# Nanobody design against Darcynin 1

A lone tryptophan marks this site on Darcynin 1, a protein from Pseudomonadota. The site spans helices, strands and loops, and mixes hydrophobic side chains with polar and charged ones.

Target sequence: MITVFVLLKTTREWLRLERSERNRIADTVLSTVLPDNKVTLRMFDAEAFTTKCTDVAMFEAEDMESFYFAIERLRDSELITKPYFEMVDIIPSLENGYKAFEKAS

Starting nanobody: EVQLVESGGGLVKPGGSLRLSCAASGFTFSSYSMAWFRQAPGKEREFVSKIWITGSTNYADSVKGRFTISRDNAKNSLYLQMNSLRAEDTAVYYCARVEFGFNGWLYIWGQGTLVTVSS

Computed backbone of the complex, before any changes:
Amino acid sequence: MITVFVLLKTTREWLRLERSERNRIADTVLSTVLPDNKVTLRMFDAEAFTTKCTDVAMFEAEDMESFYFAIERLRDSELITKPYFEMVDIIPSLENGYKAFEKAS
Amino acid sequence: EVQLVESGGGLVKPGGSLRLSCAASGFTFSSYSMAWFRQAPGKEREFVSKIWITGSTNYADSVKGRFTISRDNAKNSLYLQMNSLRAEDTAVYYCARVEFGFNGWLYIWGQGTLVTVSS
């Protein structure tokens, strides 16, 4: 299990859309990005707290390959290619990695 | 007012089948993904199955191959066909409307229907 934080920034094209259209587009894209339970996604609003990004996408994946497939599907999707979002950064991480290291030591 | 009303729960023997229904009102049903969740006593609510606006489906590993989610947009109804039921499937089952919102996934929940699997 790995956690990858993807920092995203909304574009003008996204901001012009009504809420219902944003939901429809995101639902359609994410059905192809997340076809199974190997990768799950949570979104966090960051716009009020930083200028670096507007959103943080927290992906939880079984392994790096599962994440790689999901991110490739996302990159090819309307959310990125229109563009509706720009990828600012991709931050792979391990939850409690130091605790796991101590156990193995 | 958004309302989700589950039905079809009951007592069934291991290996049996049940079909759950969820009647939706107060919103444009076809414009939302829908899901089933369940909650056993003393446990957190857990994902069972989701049907996307596109009609694509996802299942929890524990139910894959045994449960089938479906929807009928003309009837504003969501269904869960549950086959080969096991004791560990005993839970209150919740229908949920799913929306991609500002803070991730937004859920509107039904009241739940009890499914008991026992000899």

Nothing here is measured in a lab: structures and effects alike come from computational prediction. Numbering runs sequentially along each chain, not by an antibody scheme, and residues are the nanobody's unless marked as the target's. Each mutant is built on and compared with the baseline, the best design so far, which only a predicted gain replaces.

## Trp52Lys/Gly104Met

Q: What do lysine in CDR2 and methionine in CDR3 do?

A: Trp52Lys/Gly104Met is a large predicted loss. Trp52 lies against target Asp27, Leu30 and Ser31, while Gly104 grazes target Met43. The mutant cannot be placed reliably, perhaps because a flexible, charged lysine cannot cover the helix as a broad ring does.

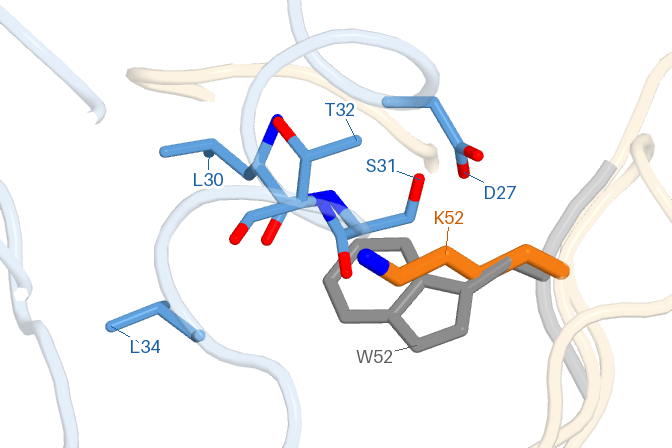
Trp52Lys overlaid on the earlier pose, with the old side chain gray, the new one orange and target residues, including Asp27, Leu30 and Ser31, blue. Dashes in these pictures mark polar contacts in a single prediction; the text counts only contacts that most of the models share.

## Ser33Arg/Asn103Tyr

Q: How do larger side chains in CDR1 and CDR3 fare?

A: Ser33Arg/Asn103Tyr is expected to hurt badly. Ser33 hydrogen-bonds to target Asp27, and Asn103 brushes target Met43 and Asp45. Arginine could in principle pair with aspartate, but no dependable complex emerges, so either replacement may be too bulky.

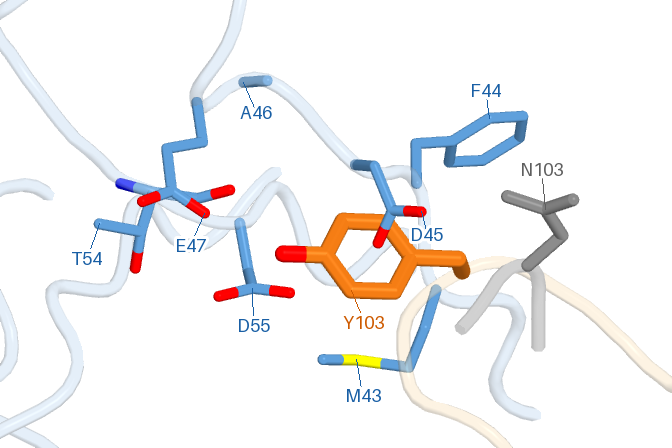
Asn103Tyr overlaid on the earlier pose, near target Met43, Phe44 and Asp45.

## Ser31Asp/Tyr32Phe

Q: What if CDR1 takes on a charge and sheds its ring hydroxyl?

A: Ser31Asp/Tyr32Phe is a predicted gain and becomes the baseline. Position 31 keeps its backbone hydrogen bond to target Asn23, which position 32 still only skims. These unchanged contacts do not explain the gain.

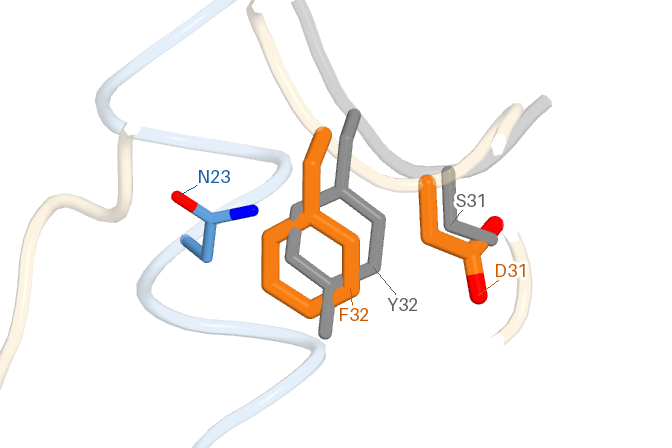
Ser31Asp/Tyr32Phe beside target Asn23.

## Asn103Gly/Trp105Phe

Q: What comes of shrinking two CDR3 residues?

A: Asn103Gly/Trp105Phe is expected to help, and both changes are kept. Trp105 rests on target Leu30, whereas Phe105 also reaches target Leu41 and Met43. Gly103 trades asparagine's packing against target Asp45 for light contact around that strand. The smaller ring may fit the hydrophobic patch better, though glycine's flexibility could also contribute.

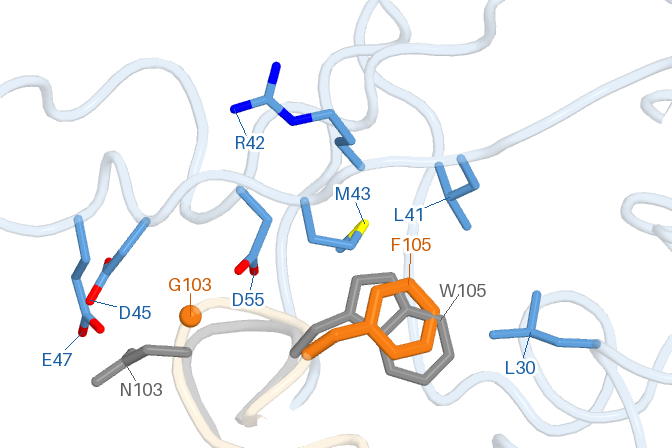
Asn103Gly/Trp105Phe with target Leu30, Leu41, Met43 and Asp45.

## Trp52His/Thr57Leu

Q: How does CDR2 respond to histidine and leucine?

A: Trp52His/Thr57Leu is predicted to be very damaging. Thr57 only grazes target Pro35, while Trp52 covers target Asp27, Leu30 and Ser31. Histidine's smaller, more polar ring is thus the likelier cause, although the mutant's placement is too uncertain to inspect.

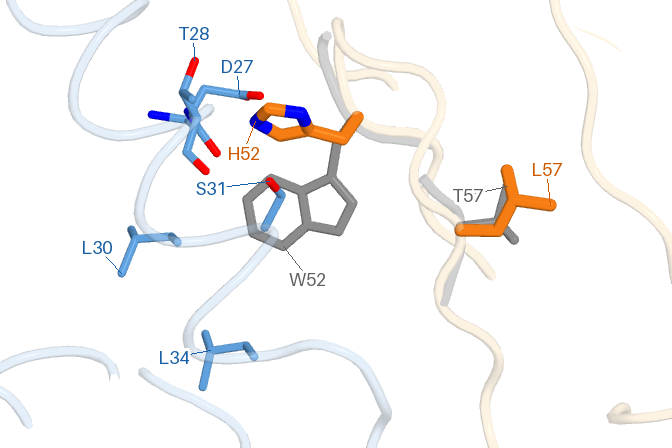
Trp52His/Thr57Leu overlaid on the earlier pose, near target Asp27, Leu30 and Ser31.

## Phe32His/Glu99Trp

Q: What follows from histidine in CDR1 and tryptophan in CDR3?

A: Phe32His/Glu99Trp is expected to be a much weaker binder. Trp99 still lies against target Arg19 and Asn23 but cannot make glutamate's salt bridge to the arginine. His32 has no lasting contact, and Phe100 leaves target Phe85. A new salt bridge from Asp31 to target Arg24 apparently does not compensate.

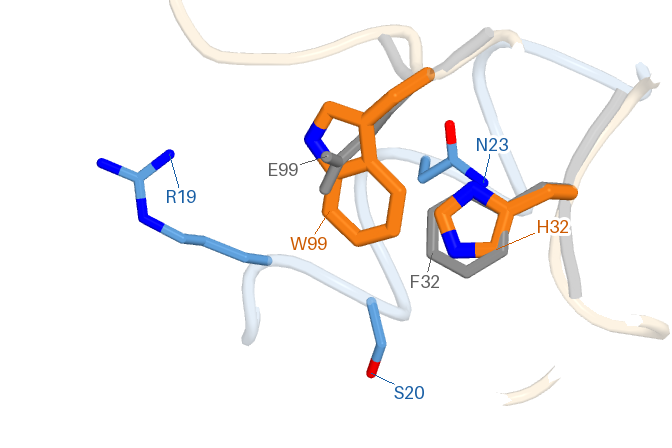
Phe32His/Glu99Trp with target Arg19, Ser20 and Asn23.

## Thr54Asn/Ser56Lys

Q: What do longer polar side chains in CDR2 do?

A: Thr54Asn/Ser56Lys is predicted to be advantageous and is carried forward. Asn54 exchanges threonine's packing against target Thr28 for a hydrogen bond to target Ser31. Where Ser56 has no regular partner, Lys56 lies along target Ser31 and hydrogen-bonds to target Thr32. Reaching these hydroxyl-bearing residues plausibly outweighs Asn58's lost bond to the backbone of target Pro35.

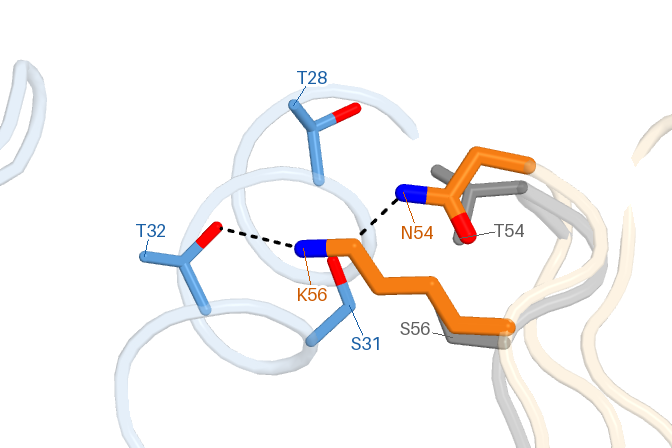
Thr54Asn/Ser56Lys with target Thr28, Ser31 and Thr32.

## Asp31Asn/Asn54His

Q: What if CDR1 gives up its charge and CDR2 takes a histidine?

A: Asp31Asn/Asn54His brings a large predicted loss. Asn31 retains the backbone bond to target Asn23, but position 54 switches its hydrogen bond from target Ser31 to Thr28. Asn58 loses its baseline bond to the backbone of target Leu34, and Phe102 leaves target Arg22, suggesting a disturbance across loops.

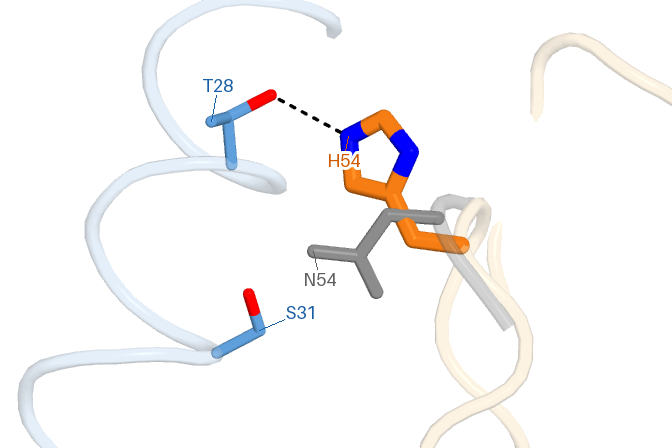
Asn54His with target Thr28 and Ser31.

## Phe105Trp/Leu106Ser

Q: What happens when tryptophan returns to CDR3 beside a serine?

A: Phe105Trp/Leu106Ser is expected to hurt. Trp105 still meets target Leu30, but bonds to the backbone of target Leu41 instead of packing against that residue. Ser106 drops a faint contact with target Arg19, and Phe100 parts from target Trp14. Hydrophobic fit may matter more here than the added hydrogen bond.

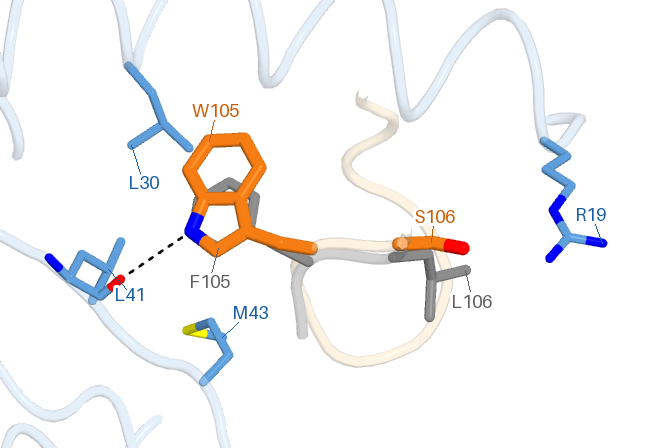
Phe105Trp/Leu106Ser with target Arg19, Leu30 and Leu41.

## Asp31Leu/Gly103Ala

Q: How do nonpolar replacements in CDR1 and CDR3 fare?

A: Asp31Leu/Gly103Ala is predicted to be highly damaging. The contacts offer little explanation: Leu31 keeps the backbone bond to target Asn23, and Ala103 still brushes target Met43 and Asp45. The missing charge or reduced backbone freedom might be responsible.

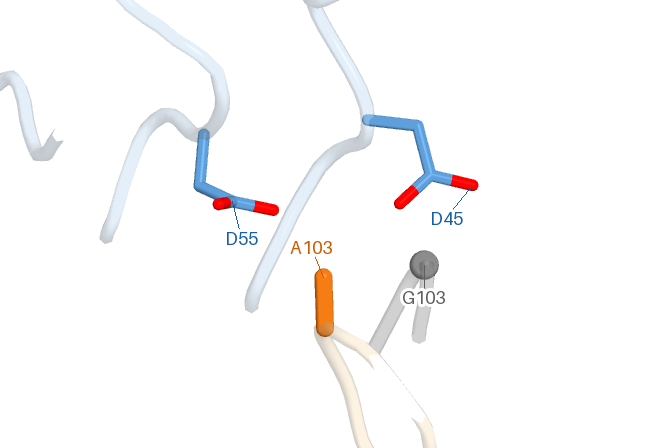
Gly103Ala near target Asp45 and Asp55, with the old binder overlaid on the new pose.

## Thr57Ala/Gly104Leu

Q: What results from trimming a CDR2 residue and enlarging one in CDR3?

A: Thr57Ala/Gly104Leu is a predicted loss. Leu104 settles against target Met43, Phe44 and Asp45, where glycine only skims the methionine. However, Ala57 loses a light touch on target Pro35, and Lys56 stops packing against target Ser31. Added contact in one loop may cost fit in another.

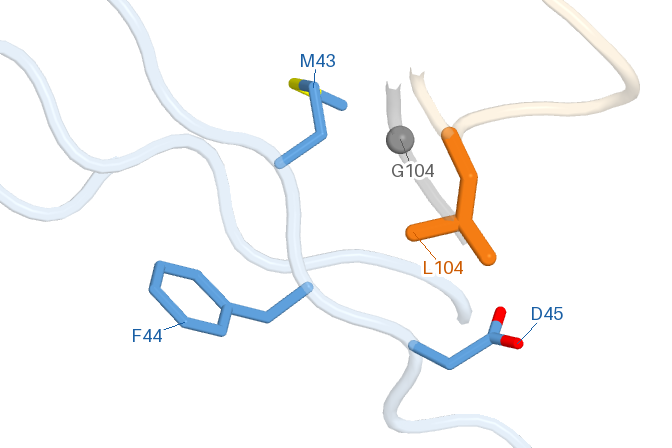
Gly104Leu with target Met43, Phe44 and Asp45.

## Lys56Thr/Phe100Leu

Q: What do threonine in CDR2 and leucine in CDR3 do?

A: Lys56Thr/Phe100Leu is expected to be a far weaker binder. Phe100 nestles among target Trp14, Ala26, Leu30, Met43 and Phe85. Leu100 reaches only target Ala26 and Leu30, probably underfilling this hydrophobic pocket. Thr56 also loses lysine's contacts with target Ser31 and Thr32, so both changes may contribute.

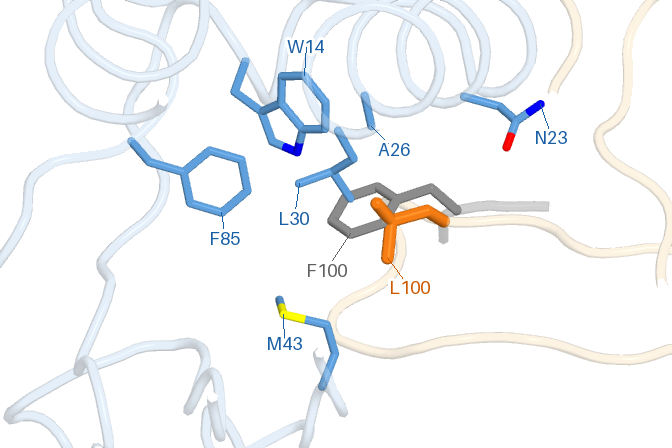
Phe100Leu with target Trp14, Ala26, Leu30, Met43 and Phe85.

## Glu99Gly/Phe100Tyr

Q: What if CDR3 drops an acid and adds a ring hydroxyl?

A: Glu99Gly/Phe100Tyr is expected to hurt greatly. Gly99 forfeits the salt bridge to target Arg19. Tyr100 lies along target Asn23, Ala26, Asp27 and Leu30, losing target Trp14, Met43 and Phe85, perhaps because its hydroxyl is costly to bury.

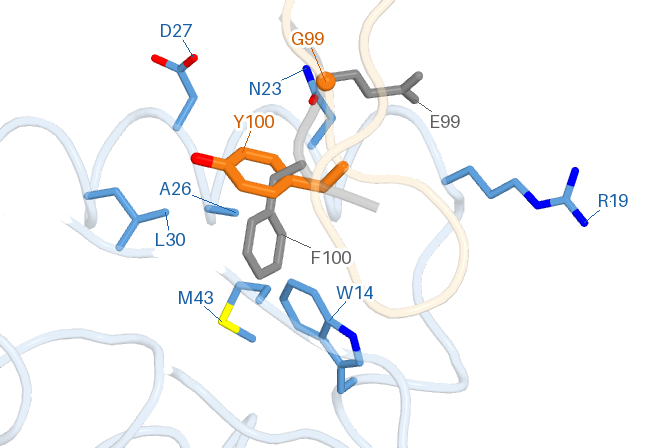
Glu99Gly/Phe100Tyr with target Trp14, Arg19, Asn23 and Asp27.

## Asn54His/Phe100Thr

Q: How does histidine in CDR2 combine with threonine in CDR3?

A: Asn54His/Phe100Thr gives a large predicted loss. His54 again turns from target Ser31 to Thr28. Thr100 hydrogen-bonds to target Asp27 but leaves most of the pocket. The nanobody shifts, and Phe102 moves onto target Ala26, Leu30 and Met43, seemingly an incomplete substitute for Phe100.

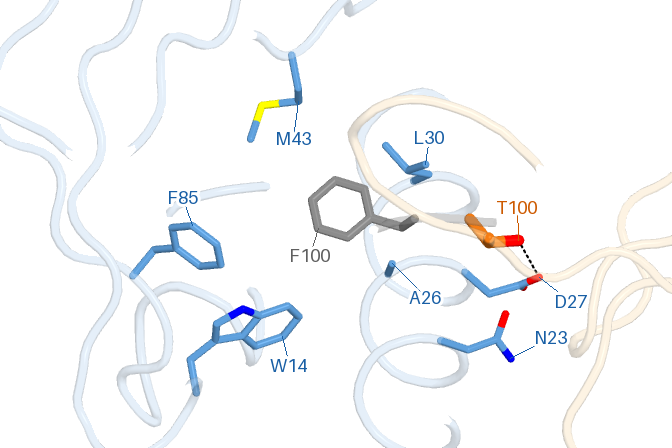
Phe100Thr with target Trp14, Ala26, Asp27 and Met43.

## Ser33Ala/Phe105Leu

Q: What comes of alanine in CDR1 and leucine in CDR3?

A: Ser33Ala/Phe105Leu is predicted to be severely damaging. Ala33 lacks the hydroxyl that bonds to target Asp27. Leu105 merely brushes target Leu41 and Met43, where phenylalanine sits against target Leu30 and Leu41. Glu99 also loses its salt bridge, suggesting a wider loosening.

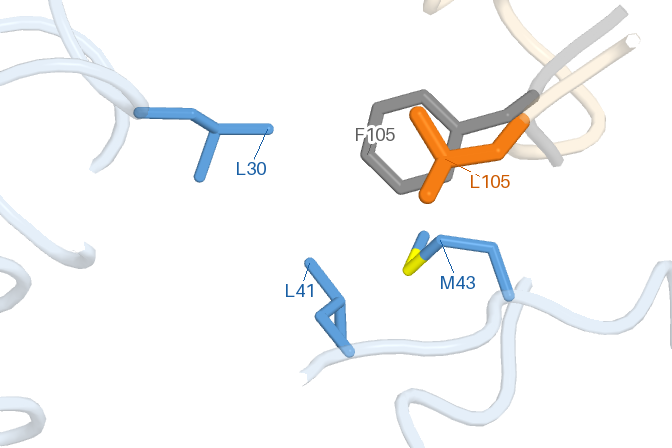
Phe105Leu with target Leu30, Leu41 and Met43.

## Trp52Leu/Phe105Tyr

Q: What if CDR2 takes a leucine and CDR3 a tyrosine?

A: Trp52Leu/Phe105Tyr is expected to be a much weaker binder. Both baseline rings touch target Leu30, and the mutant finds no convincing binding arrangement. Leucine may cover too little of the helix, or tyrosine's hydroxyl may suit the hydrophobic patch poorly.

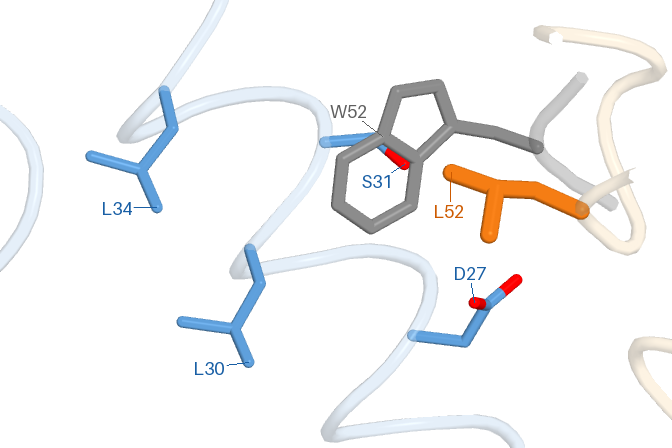
Trp52Leu with target Asp27, Leu30, Ser31 and Leu34.

## Asn58Leu/Phe100Asn

Q: What happens as CDR2 becomes less polar and CDR3 more so?

A: Asn58Leu/Phe100Asn is a predicted loss. Leu58 replaces a hydrogen bond to the backbone of target Leu34 with packing against target Asp36. Asn100 gives up the pocket and bonds to target Asp27. Phe102 moves onto target Ala26 and Leu30, while framework Asp61 leaves the like-charged target Glu62 and bonds to target Asn37. These adjustments may be why the loss is smaller than for the other Phe100 mutants.

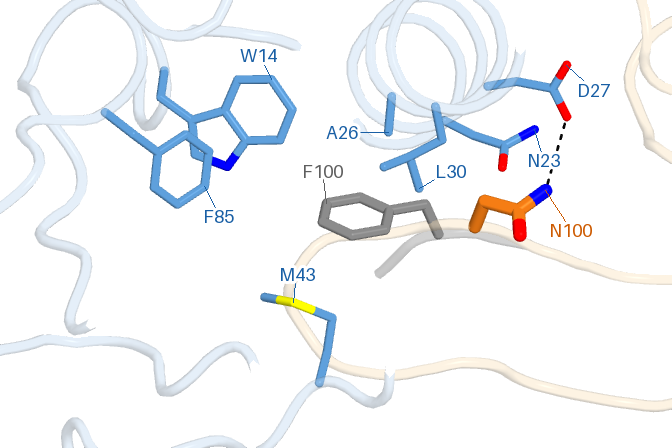
Phe100Asn with target Trp14, Asn23, Asp27 and Leu30.

## Trp52His/Gly103Tyr

Q: How do a smaller ring in CDR2 and a new ring in CDR3 fare?

A: Trp52His/Gly103Tyr is expected to hurt severely. No trustworthy complex is available to show why. Histidine may not match tryptophan's coverage of target Asp27, Leu30 and Ser31, and tyrosine may crowd target Met43, Phe44 and Asp45, which glycine just skims.

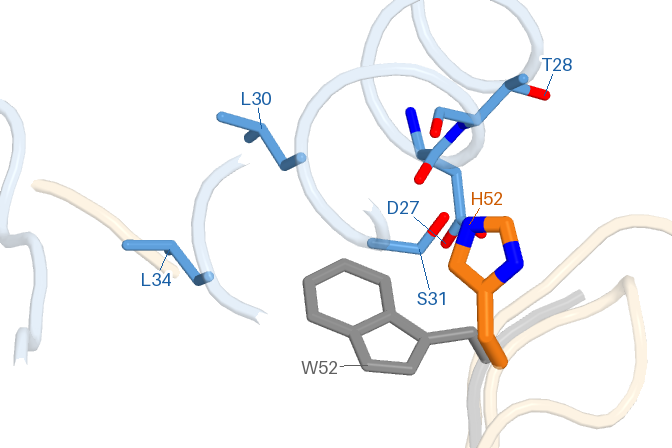
Trp52His overlaid on the earlier pose, beside target Asp27, Leu30 and Ser31.

## Glu99Ile/Phe100Leu

Q: What do adjacent aliphatic residues in CDR3 do?

A: Glu99Ile/Phe100Leu is a large predicted loss. Ile99 loses glutamate's hold on target Arg19 and Asn23. Leu100 retains only target Ala26 and Leu30, without even the backbone bond to target Asn23. Losing charge pairing and pocket filling together probably explains the result.

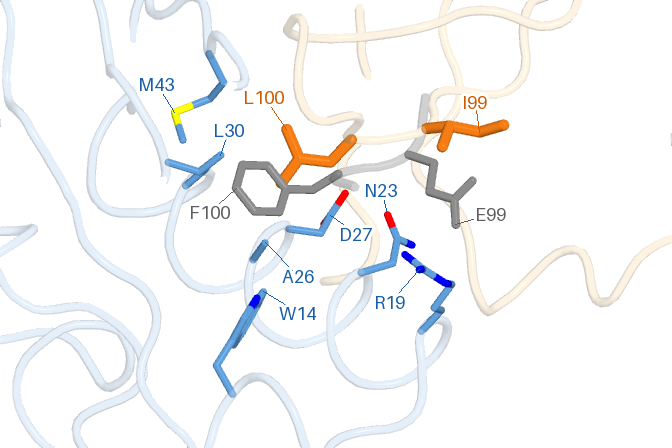
Glu99Ile/Phe100Leu with target Trp14, Arg19, Asn23 and Leu30.

## The resulting design

The best design carries Ser31Asp/Tyr32Phe/Thr54Asn/Ser56Lys/Asn103Gly/Trp105Phe. Its interface is confidently modelled, and it is expected to be a far stronger binder than the starting nanobody.

Final sequence: EVQLVESGGGLVKPGGSLRLSCAASGFTFSDFSMAWFRQAPGKEREFVSKIWINGKTNYADSVKGRFTISRDNAKNSLYLQMNSLRAEDTAVYYCARVEFGFGGFLYIWGQGTLVTVSS

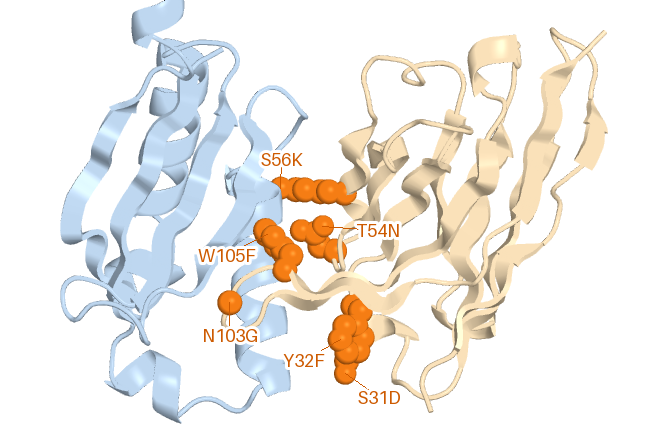
The final complex, with the target pale blue, the binder pale orange and side chains that differ from the start as orange spheres.

## What this target wants

Because the changes come in pairs, preferences at single positions are inferences. The predictions favor aromatic rings gathered around target Leu30: Trp52 on the helix, Phe100 in the pocket containing target Trp14, and Phe105 beside target Leu41.

Around that core, they favor matched polar partners: a small hydroxyl at 33 for target Asp27, an acid at 99 for target Arg19, and Asn54 and Lys56 for target Ser31 and Thr32. Glycine is preferred at 103 and 104. Asp31 with Phe32 is also favored, for reasons the contacts leave unclear.

The predictions argue against shrinking Trp52, replacing Phe100 or Phe105 even with another aromatic, putting histidine at 54, removing the acid at 99, or adding bulk at 103 and 104.